# A helical minibinder for a putative CheW protein

The site on this target, a putative CheW protein from Paenibacillus, mixes two kinds of chemistry. Its strands, loops and a stretch of helix present nonpolar side chains that favor burial, interspersed with lysines whose charged ends need water or a polar partner. A binder must accommodate both. All structures and binding effects described here are computed rather than measured.

Target sequence: MESQTLEAIICRIGSEKYAISAQQIKSIVPVTKITPVLKMPTYVLGVMKYENKLHTIIDLRHYLVGNHTTVKPTTRIIIIGLGDKTYGLMVEEAYDFTSIPIKNMDEGDLPEERPYIQGFVTYKEELVCVLKIRELMEYIAQHPENE

Starting binder, 76 residues: SEEAEEILIRIAAMYLAFAFLVGANGDPEVEELEEGDFSVEELEELEEKLEDIAENAESPEEAFEKMKELIKEAAQ

Backbone model:
Amino acid sequence: MESQTLEAIICRIGSEKYAISAQQIKSIVPVTKITPVLKMPTYVLGVMKYENKLHTIIDLRHYLVGNHTTVKPTTRIIIIGLGDKTYGLMVEEAYDFTSIPIKNMDEGDLPEERPYIQGFVTYKEELVCVLKIRELMEYIAQHPENE
Amino acid sequence: SEEAEEILIRIAAMYLAFAFLVGANGDPEVEELEEGDFSVEELEELEEKLEDIAENAESPEEAFEKMKELIKEAAQ
Repeated sequence: MESQTLEAIICRIGSEKYAISAQQIKSIVPVTKITPVLKMPTYVLGVMKYENKLHTIIDLRHYLVGNHTTVKPTTRIIIIGLGDKTYGLMVEEAYDFTSIPIKNMDEGDLPEERPYIQGFVTYKEELVCVLKIRELMEYIAQHPENE
Repeated sequence: SEEAEEILIRIAAMYLAFAFLVGANGDPEVEELEEGDFSVEELEELEEKLEDIAENAESPEEAFEKMKELIKEAAQ
């Protein structure tokens, strides 16, 4: 059976829109207390407790663009699960779950240094970067000093 | 106590953040620490040792392995 759509969350990071597959998303929650950790790259904000579990929180704007996220009422933590591991991804906005047509996804000329990009789609007249979230998390672990 | 719980969360936070950096799952080890098994002073000593590891290790991988051993020892 071939898939023609991706069930995803679209989120905003900086001036760009990204899509993360719903299959990996456990919850989307407001920011609460984050316990900071010393000696970490600055995009590792610390740990946040949610439903009696602790989740490492990553500032995706800081990692991807180099500027930390200013927390606002719209700021969200996207809790993702990858096997037995969970992570919290801080994004500036997260929108409702939606079905994104991917049969027209542009997979051409993707940069090799960004292996976590699946491709680009135009959705509601905006360009959306579709992420391979497992590959993104692996990339961050291998490149803790994204400079 | 509330004080002990706060120290345990900081200990868990440090360990889980380093587990993240090395691509490991730290949840099983950190779940072995039970609040009622430790005095505040014991937790403060454990936190200080973990901070020393974080400050002095040559790599995140070395830090994580040393922290894992320390947490396993403390949980016995």

The starting binder lays its first helix across the site, with I9, A13, M14, L16, A17, F18, F20 and L21 against the target. Binder E5 forms a salt bridge with target K49, and the loop after the helix meets target K85. Each design is made from the running best and compared with it.

1. If the binder is given R10P+A54E, it is predicted to bind far worse. Binder R10, in helix 1, originally grazes target T35, while binder A54, in helix 3, has no lasting contact. The variant cannot be placed reliably on the target. Proline may disrupt the interface helix, but its effect cannot be separated from that of the glutamate.

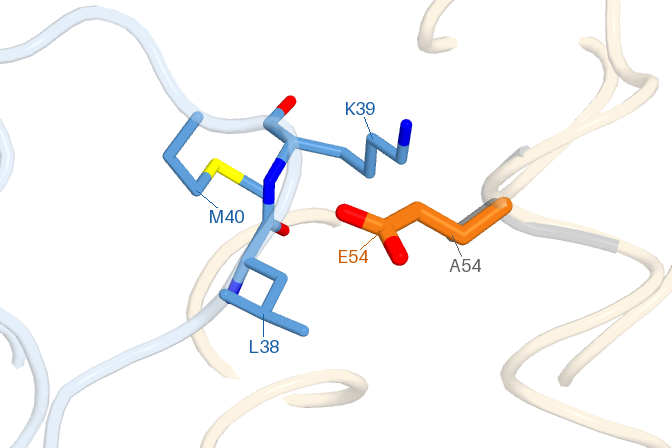
A54E, laid onto the earlier design's pose near target L38, K39 and M40, with the old side chain gray, the new one orange and target residues blue. In every panel, a dashed line is a polar contact in that particular model; some don't hold up in repeat predictions, and the text doesn't count them.

2. A24Q leaves the binder about equally good in the prediction. Alanine and glutamine at this loop position both just brush target K85, so the longer, polar side chain appears to find no useful partner. The mutation is not kept.

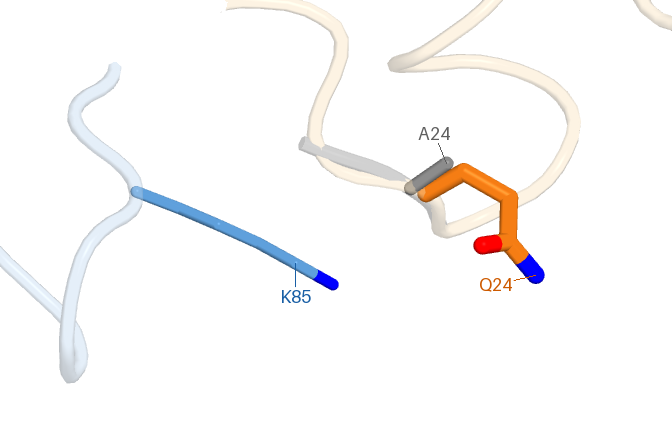
A24Q beside target K85.

3. Once R10A is introduced, the modelled interaction weakens. Alanine grazes target T35 much as arginine does, but binder M14, a helical turn away, loses its packing against target V37. The arginine may matter indirectly, by influencing how helix 1 sits.

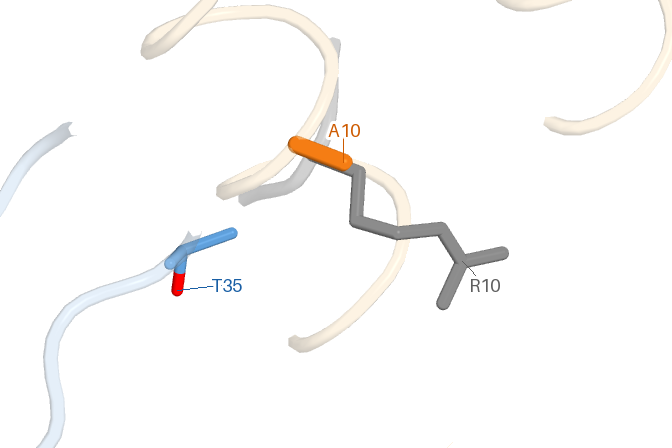
R10A beside target T35.

4. Given A17K, the binder is expected to bind worse. The alanine methyl group on helix 1 rests against target V37 and M40, whereas the lysine variant has no well-defined binding mode. A long, charged side chain probably fits poorly into this close, nonpolar contact.

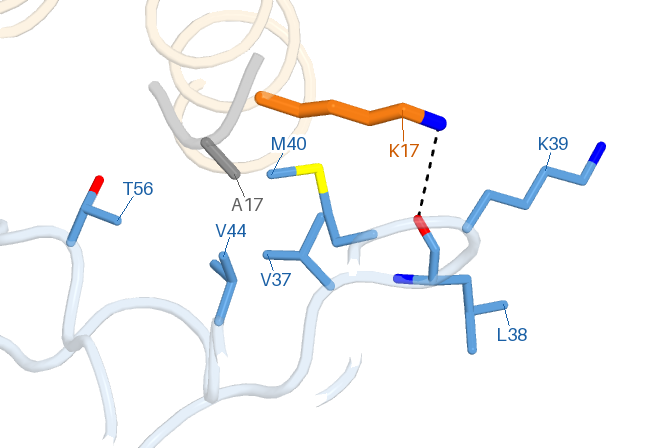
A17K among target V37, M40, V44 and T56.

5. A13N makes for a far weaker predicted binder. Binder A13 holds helix 1 close to target T35 and V47, and with asparagine no dependable complex emerges. The amide is larger than a methyl group and costly to withdraw from water, and either property could be responsible.

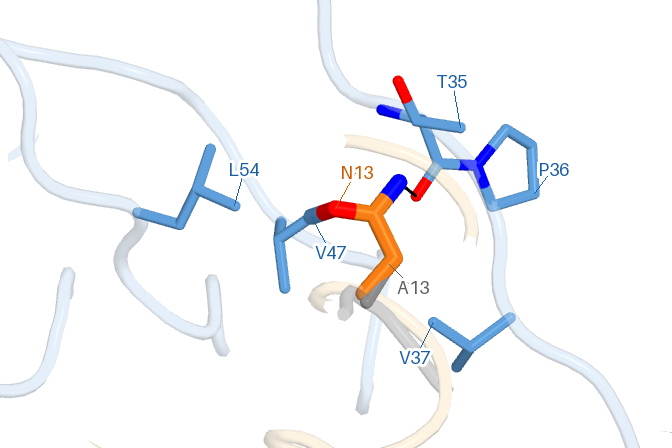
A13N near target T35, V37 and V47.

6. With L16A in place, the computed interaction weakens. Binder L16, in helix 1, packs against target L54 and makes a backbone hydrogen bond to target T56. Alanine only skims T56, and the salt bridge from binder E5 to target K49 also disappears. A methyl group seems too short to support the helix here.

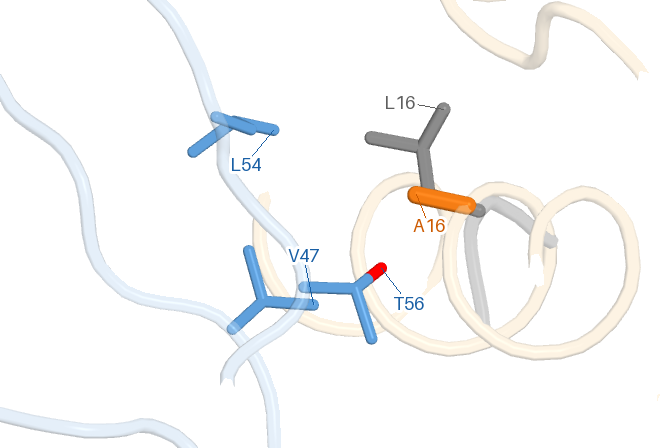
L16A with target V47, L54 and T56.

7. If the binder is given L21N, it is expected to bind about as well as before. At the end of helix 1, leucine covers target M40 and P41, while asparagine keeps only M40. Binder L16 gains packing against target V47, but binder M14 and F20 lose theirs against target V37 and T56, respectively. The position appears tolerant of a polar residue, though leucine stays.

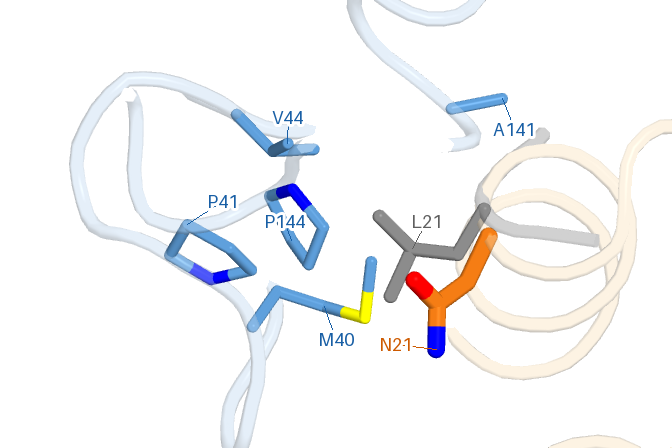
L21N near target M40, P41 and V44.

8. A13M leaves the binder far weaker in the prediction. The snug contact of alanine with target T35 and V47 gives way to an uncertain placement of the whole binder. Since nonpolar methionine fares badly just as polar asparagine does, size is the likelier difficulty.

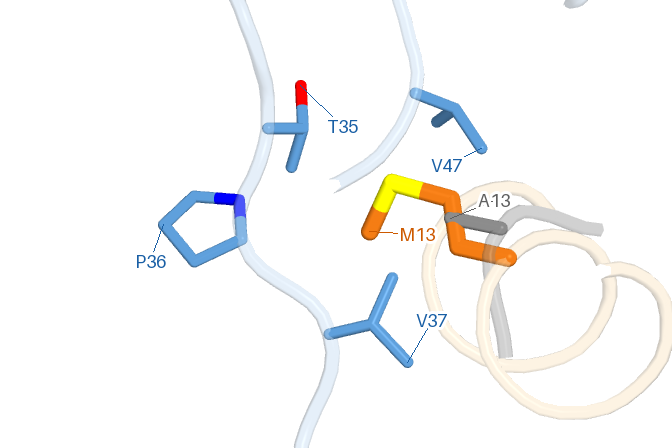
A13M near target T35, V37 and V47.

9. Once F20I is introduced, the predicted interaction weakens. The phenyl ring on helix 1 spans target V44, T56, I58, Y87, M137 and I140, while isoleucine reaches only T56 and Y87. Binder M14 and L16 also lose their packing against target V37 and L54, respectively. A new salt bridge from binder E55 to target K39 apparently cannot repay the loss of so much nonpolar coverage.

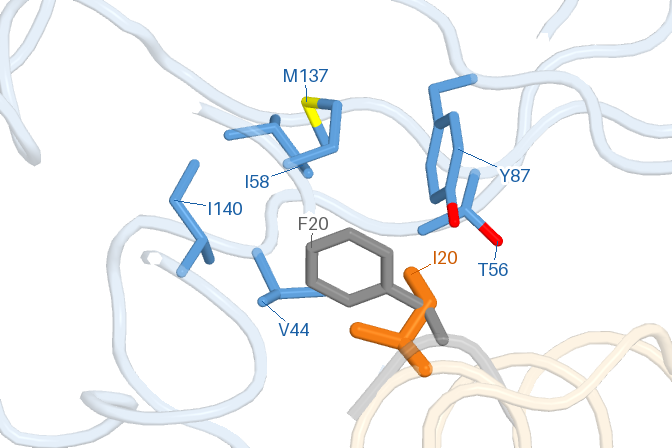
F20I among target V44, T56, I58, Y87, M137 and I140.

10. Given A54V, the binder is predicted to bind better. Alanine on helix 3 makes no persistent contact, but valine reaches target K39, plausibly using the hydrocarbon portion of the lysine as a packing surface. The gain comes although binder I9 loses its packing against target T35 and binder G23 its backbone hydrogen bond to target K85. This design becomes the running best.

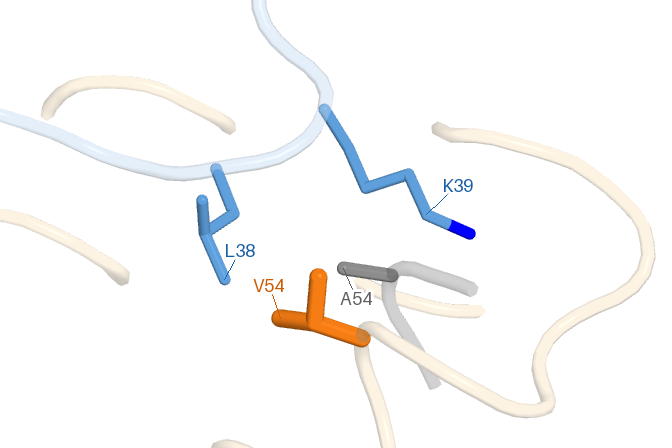
A54V beside target L38 and K39.

11. R10L yields a far weaker binder in the computation. Leucine, like arginine, has only glancing contact with target T35, so the contacts do not explain the drop. Together with R10A, the result suggests a role for the arginine's charge or polarity.

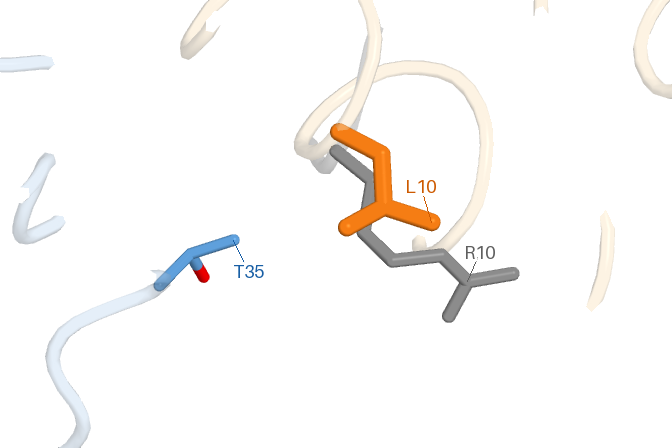
R10L beside target T35.

12. Once E61R is introduced, the modelled interaction strengthens. Neither residue at this helix 4 position holds on to the target. Elsewhere, binder L16 gains packing against target V47, and binder G23 recovers its backbone hydrogen bond to target K85. The charge reversal presumably acts indirectly, and it joins A54V in the running best.

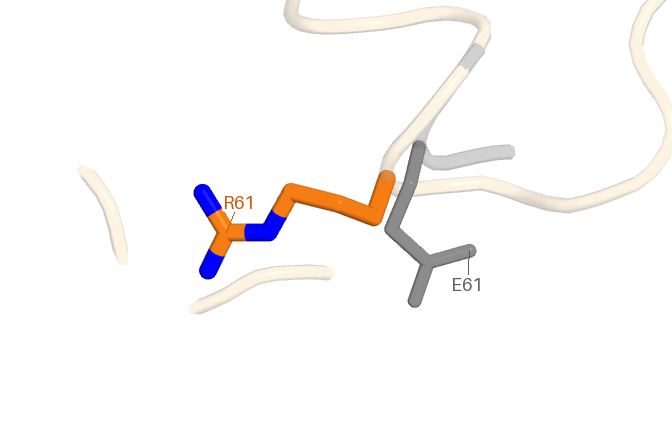
E61R, with no target residue close enough to be drawn.

13. If the binder is given E5L+I9T+A12I+A13F, it is expected to bind far worse. Along helix 1, L5 forfeits the salt bridge to target K49, T9 gives up the packing that I9 here makes against target T35, and I12 grazes target L54 as alanine does. Binder F13 keeps target T35 and V47 and adds L54. Binder L21 gains target P144, while binder L16 and F20 lose target V47 and V44, respectively. Bulk at position 13 may shift the helix, but no single mutation can be blamed.

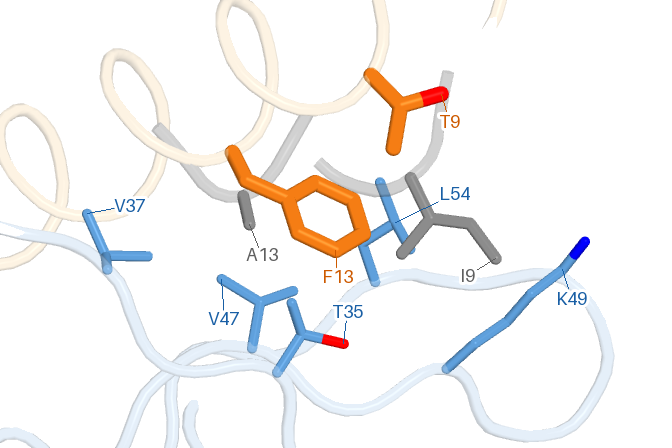
A13F and I9T near target T35, V47, K49 and L54.

14. D27L leaves the binder far weaker by prediction. The aspartate, in helix 2, lies at the fringe of target K53 and D84. Leucine instead brushes target L54 and D84, and binder V54 gains a backbone hydrogen bond to target K39. These small shifts hardly explain the loss, although a nonpolar side chain may be ill suited to such charged surroundings.

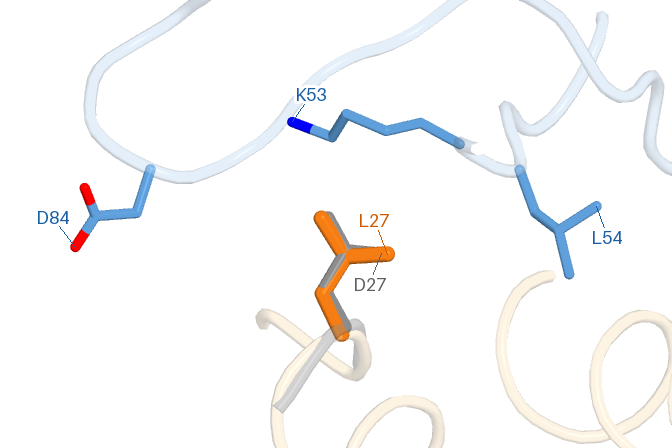
D27L near target K53, L54 and D84.

15. With E29L+E58K introduced, the computed interaction strengthens. Binder position 29 lies in helix 2 and position 58 in a loop, and neither engages the target steadily before or after. The contacts offer no explanation, though the binder's reduced negative charge or altered internal packing might contribute. Both mutations are carried forward.

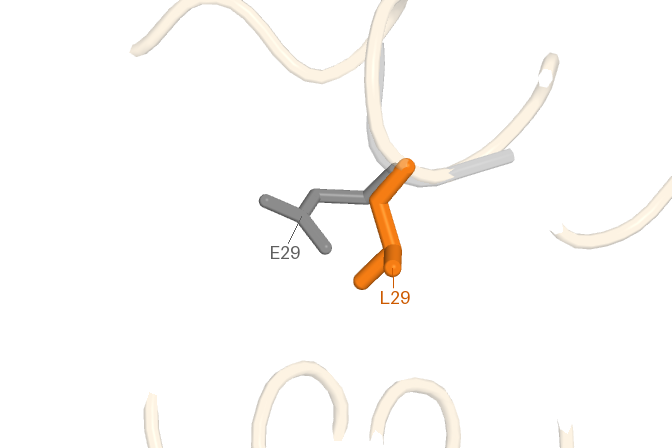
E29L, with no target residue near enough to be shown.

16. Given E55N, the binder is predicted to bind much as before. Glutamate and asparagine on helix 3 each touch target K39 only lightly, which suggests that the charge contributes little in this design. The running best keeps E55.

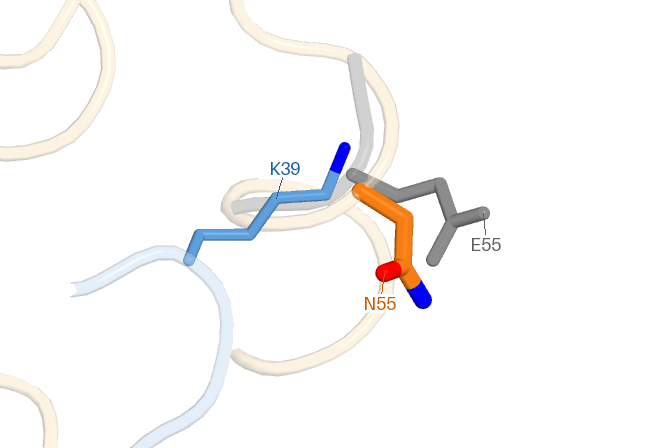
E55N beside target K39.

17. I9L+L16T+F18Y+D27T makes the binder a stronger one in the prediction. Binder F18 rests against target M40, whereas Y18 also covers target V37 and hydrogen-bonds to the backbone of target L38, a bond for which its hydroxyl is well suited. Binder T16 preserves leucine's packing against target V47 and L54, and binder N25 gains packing against target D84. Other contacts loosen: binder L9 only brushes target K33, T35 and L54 where I9 packs against T35, and binder T27 merely grazes target K53, with which D27 by now forms a salt bridge. Binder E5 loses target K49, and binder F20 loses target M137 and I140. The tyrosine is a plausible source of the gain, but it is not tested alone, and all four mutations enter the running best.

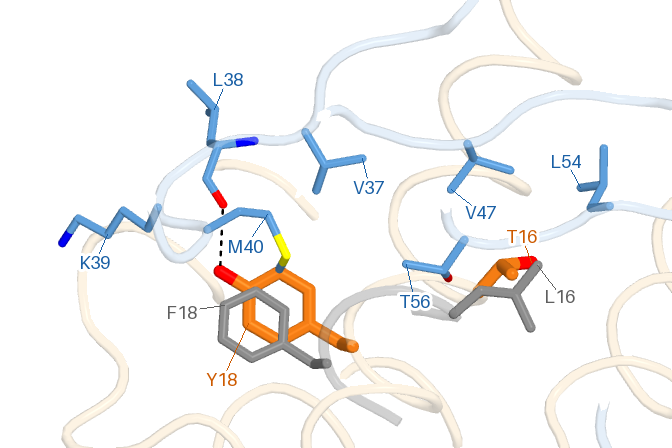
F18Y and L16T with target V37, L38, M40, V47 and L54.

18. Once L21I+V30G is introduced, the predicted interaction weakens sharply. Isoleucine retains leucine's contacts with target M40 and P41, while glycine in helix 2 loses valine's light touch on target L54. So small a change in contacts does not account for the result. Glycine and β-branched isoleucine both favor helices less than the residues they replace, so either could unsettle the fold.

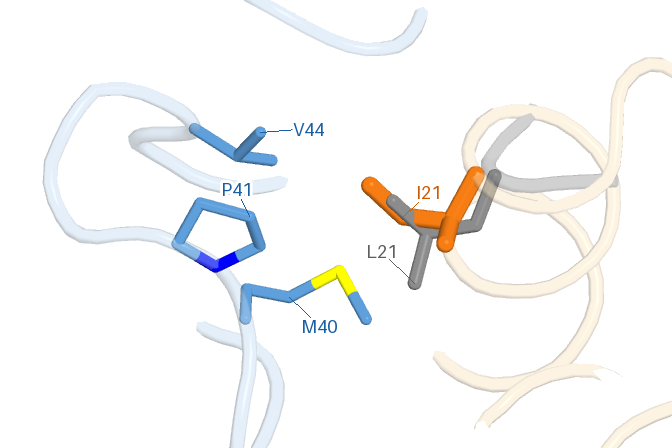
L21I near target M40, P41 and V44.

19. If the binder is given L9F+G23F, it is expected to bind worse. Binder F9 turns leucine's glancing contacts into packing against target T35, K49 and L54. In the loop, F23 keeps glycine's backbone hydrogen bond to target K85 and adds packing against target K85, Y87, M137 and E138. Binder T16 gains a backbone hydrogen bond to target T56, and binder E51 reaches target L38. However, binder A13 loses target T35, and binder E55 loses a backbone hydrogen bond to target K39. The rings may displace helix 1, or the loop may need glycine's flexibility.

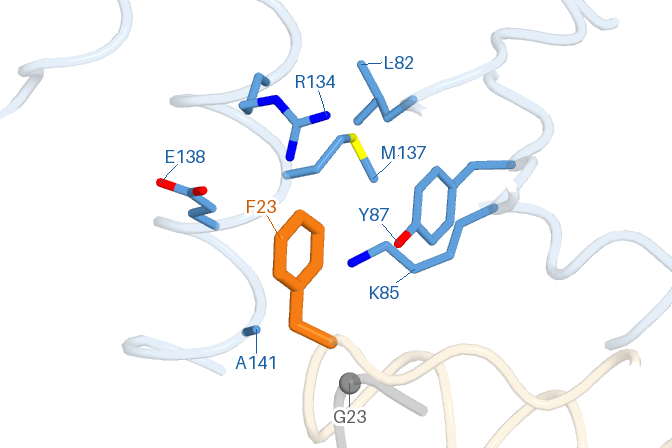
G23F among target K85, Y87, M137 and E138.

The overall best is design 17, which carries I9L+L16T+F18Y+D27T+E29L+A54V+E58K+E61R. It is predicted to bind far better than the starting binder, and its interface is modelled with confidence.

Final sequence: SEEAEEILLRIAAMYTAYAFLVGANGTPLVEELEEGDFSVEELEELEEKLEDIVENAKSPREAFEKMKELIKEAAQ

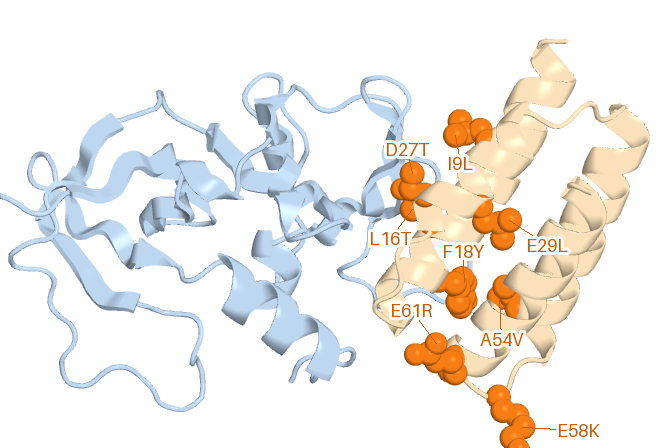
The whole final complex, with the target pale blue, the binder pale orange and the side chains that differ from the start as orange spheres.

The predictions favor a binder whose first helix lies close against the target's nonpolar surface. Small side chains suit binder positions 13 and 17, where alanines meet target T35 and V47, and V37 and M40, respectively. Position 20 favors a broad aromatic ring against target T56, I58 and Y87. Position 16 appears to need more reach than alanine offers, with leucine or threonine covering target V47 and L54. Binder M14, Y18 and L21 complete the packing along the target loop from V37 to P41, and the tyrosine adds a hydrogen bond to its backbone.

Around this core, the favored design engages the target's lysines. Binder V54 packs against target L38 and K39, binder G23 and N25 hold target K85 and D84, and binder E31, E34 and E55 form salt bridges with target K53, K49 and K39, respectively. The predictions also favor keeping binder R10 and adopting E61R and E29L+E58K, despite little or no direct contact. They disfavor larger residues at binder position 13, lysine at 17, trimming positions 16 and 20 to alanine and isoleucine, and leucine at 27. With less certainty, because these mutations come in combinations, they argue against proline or glycine within the helices and against added rings at positions 9 and 23, even when those rings enlarge the contact surface.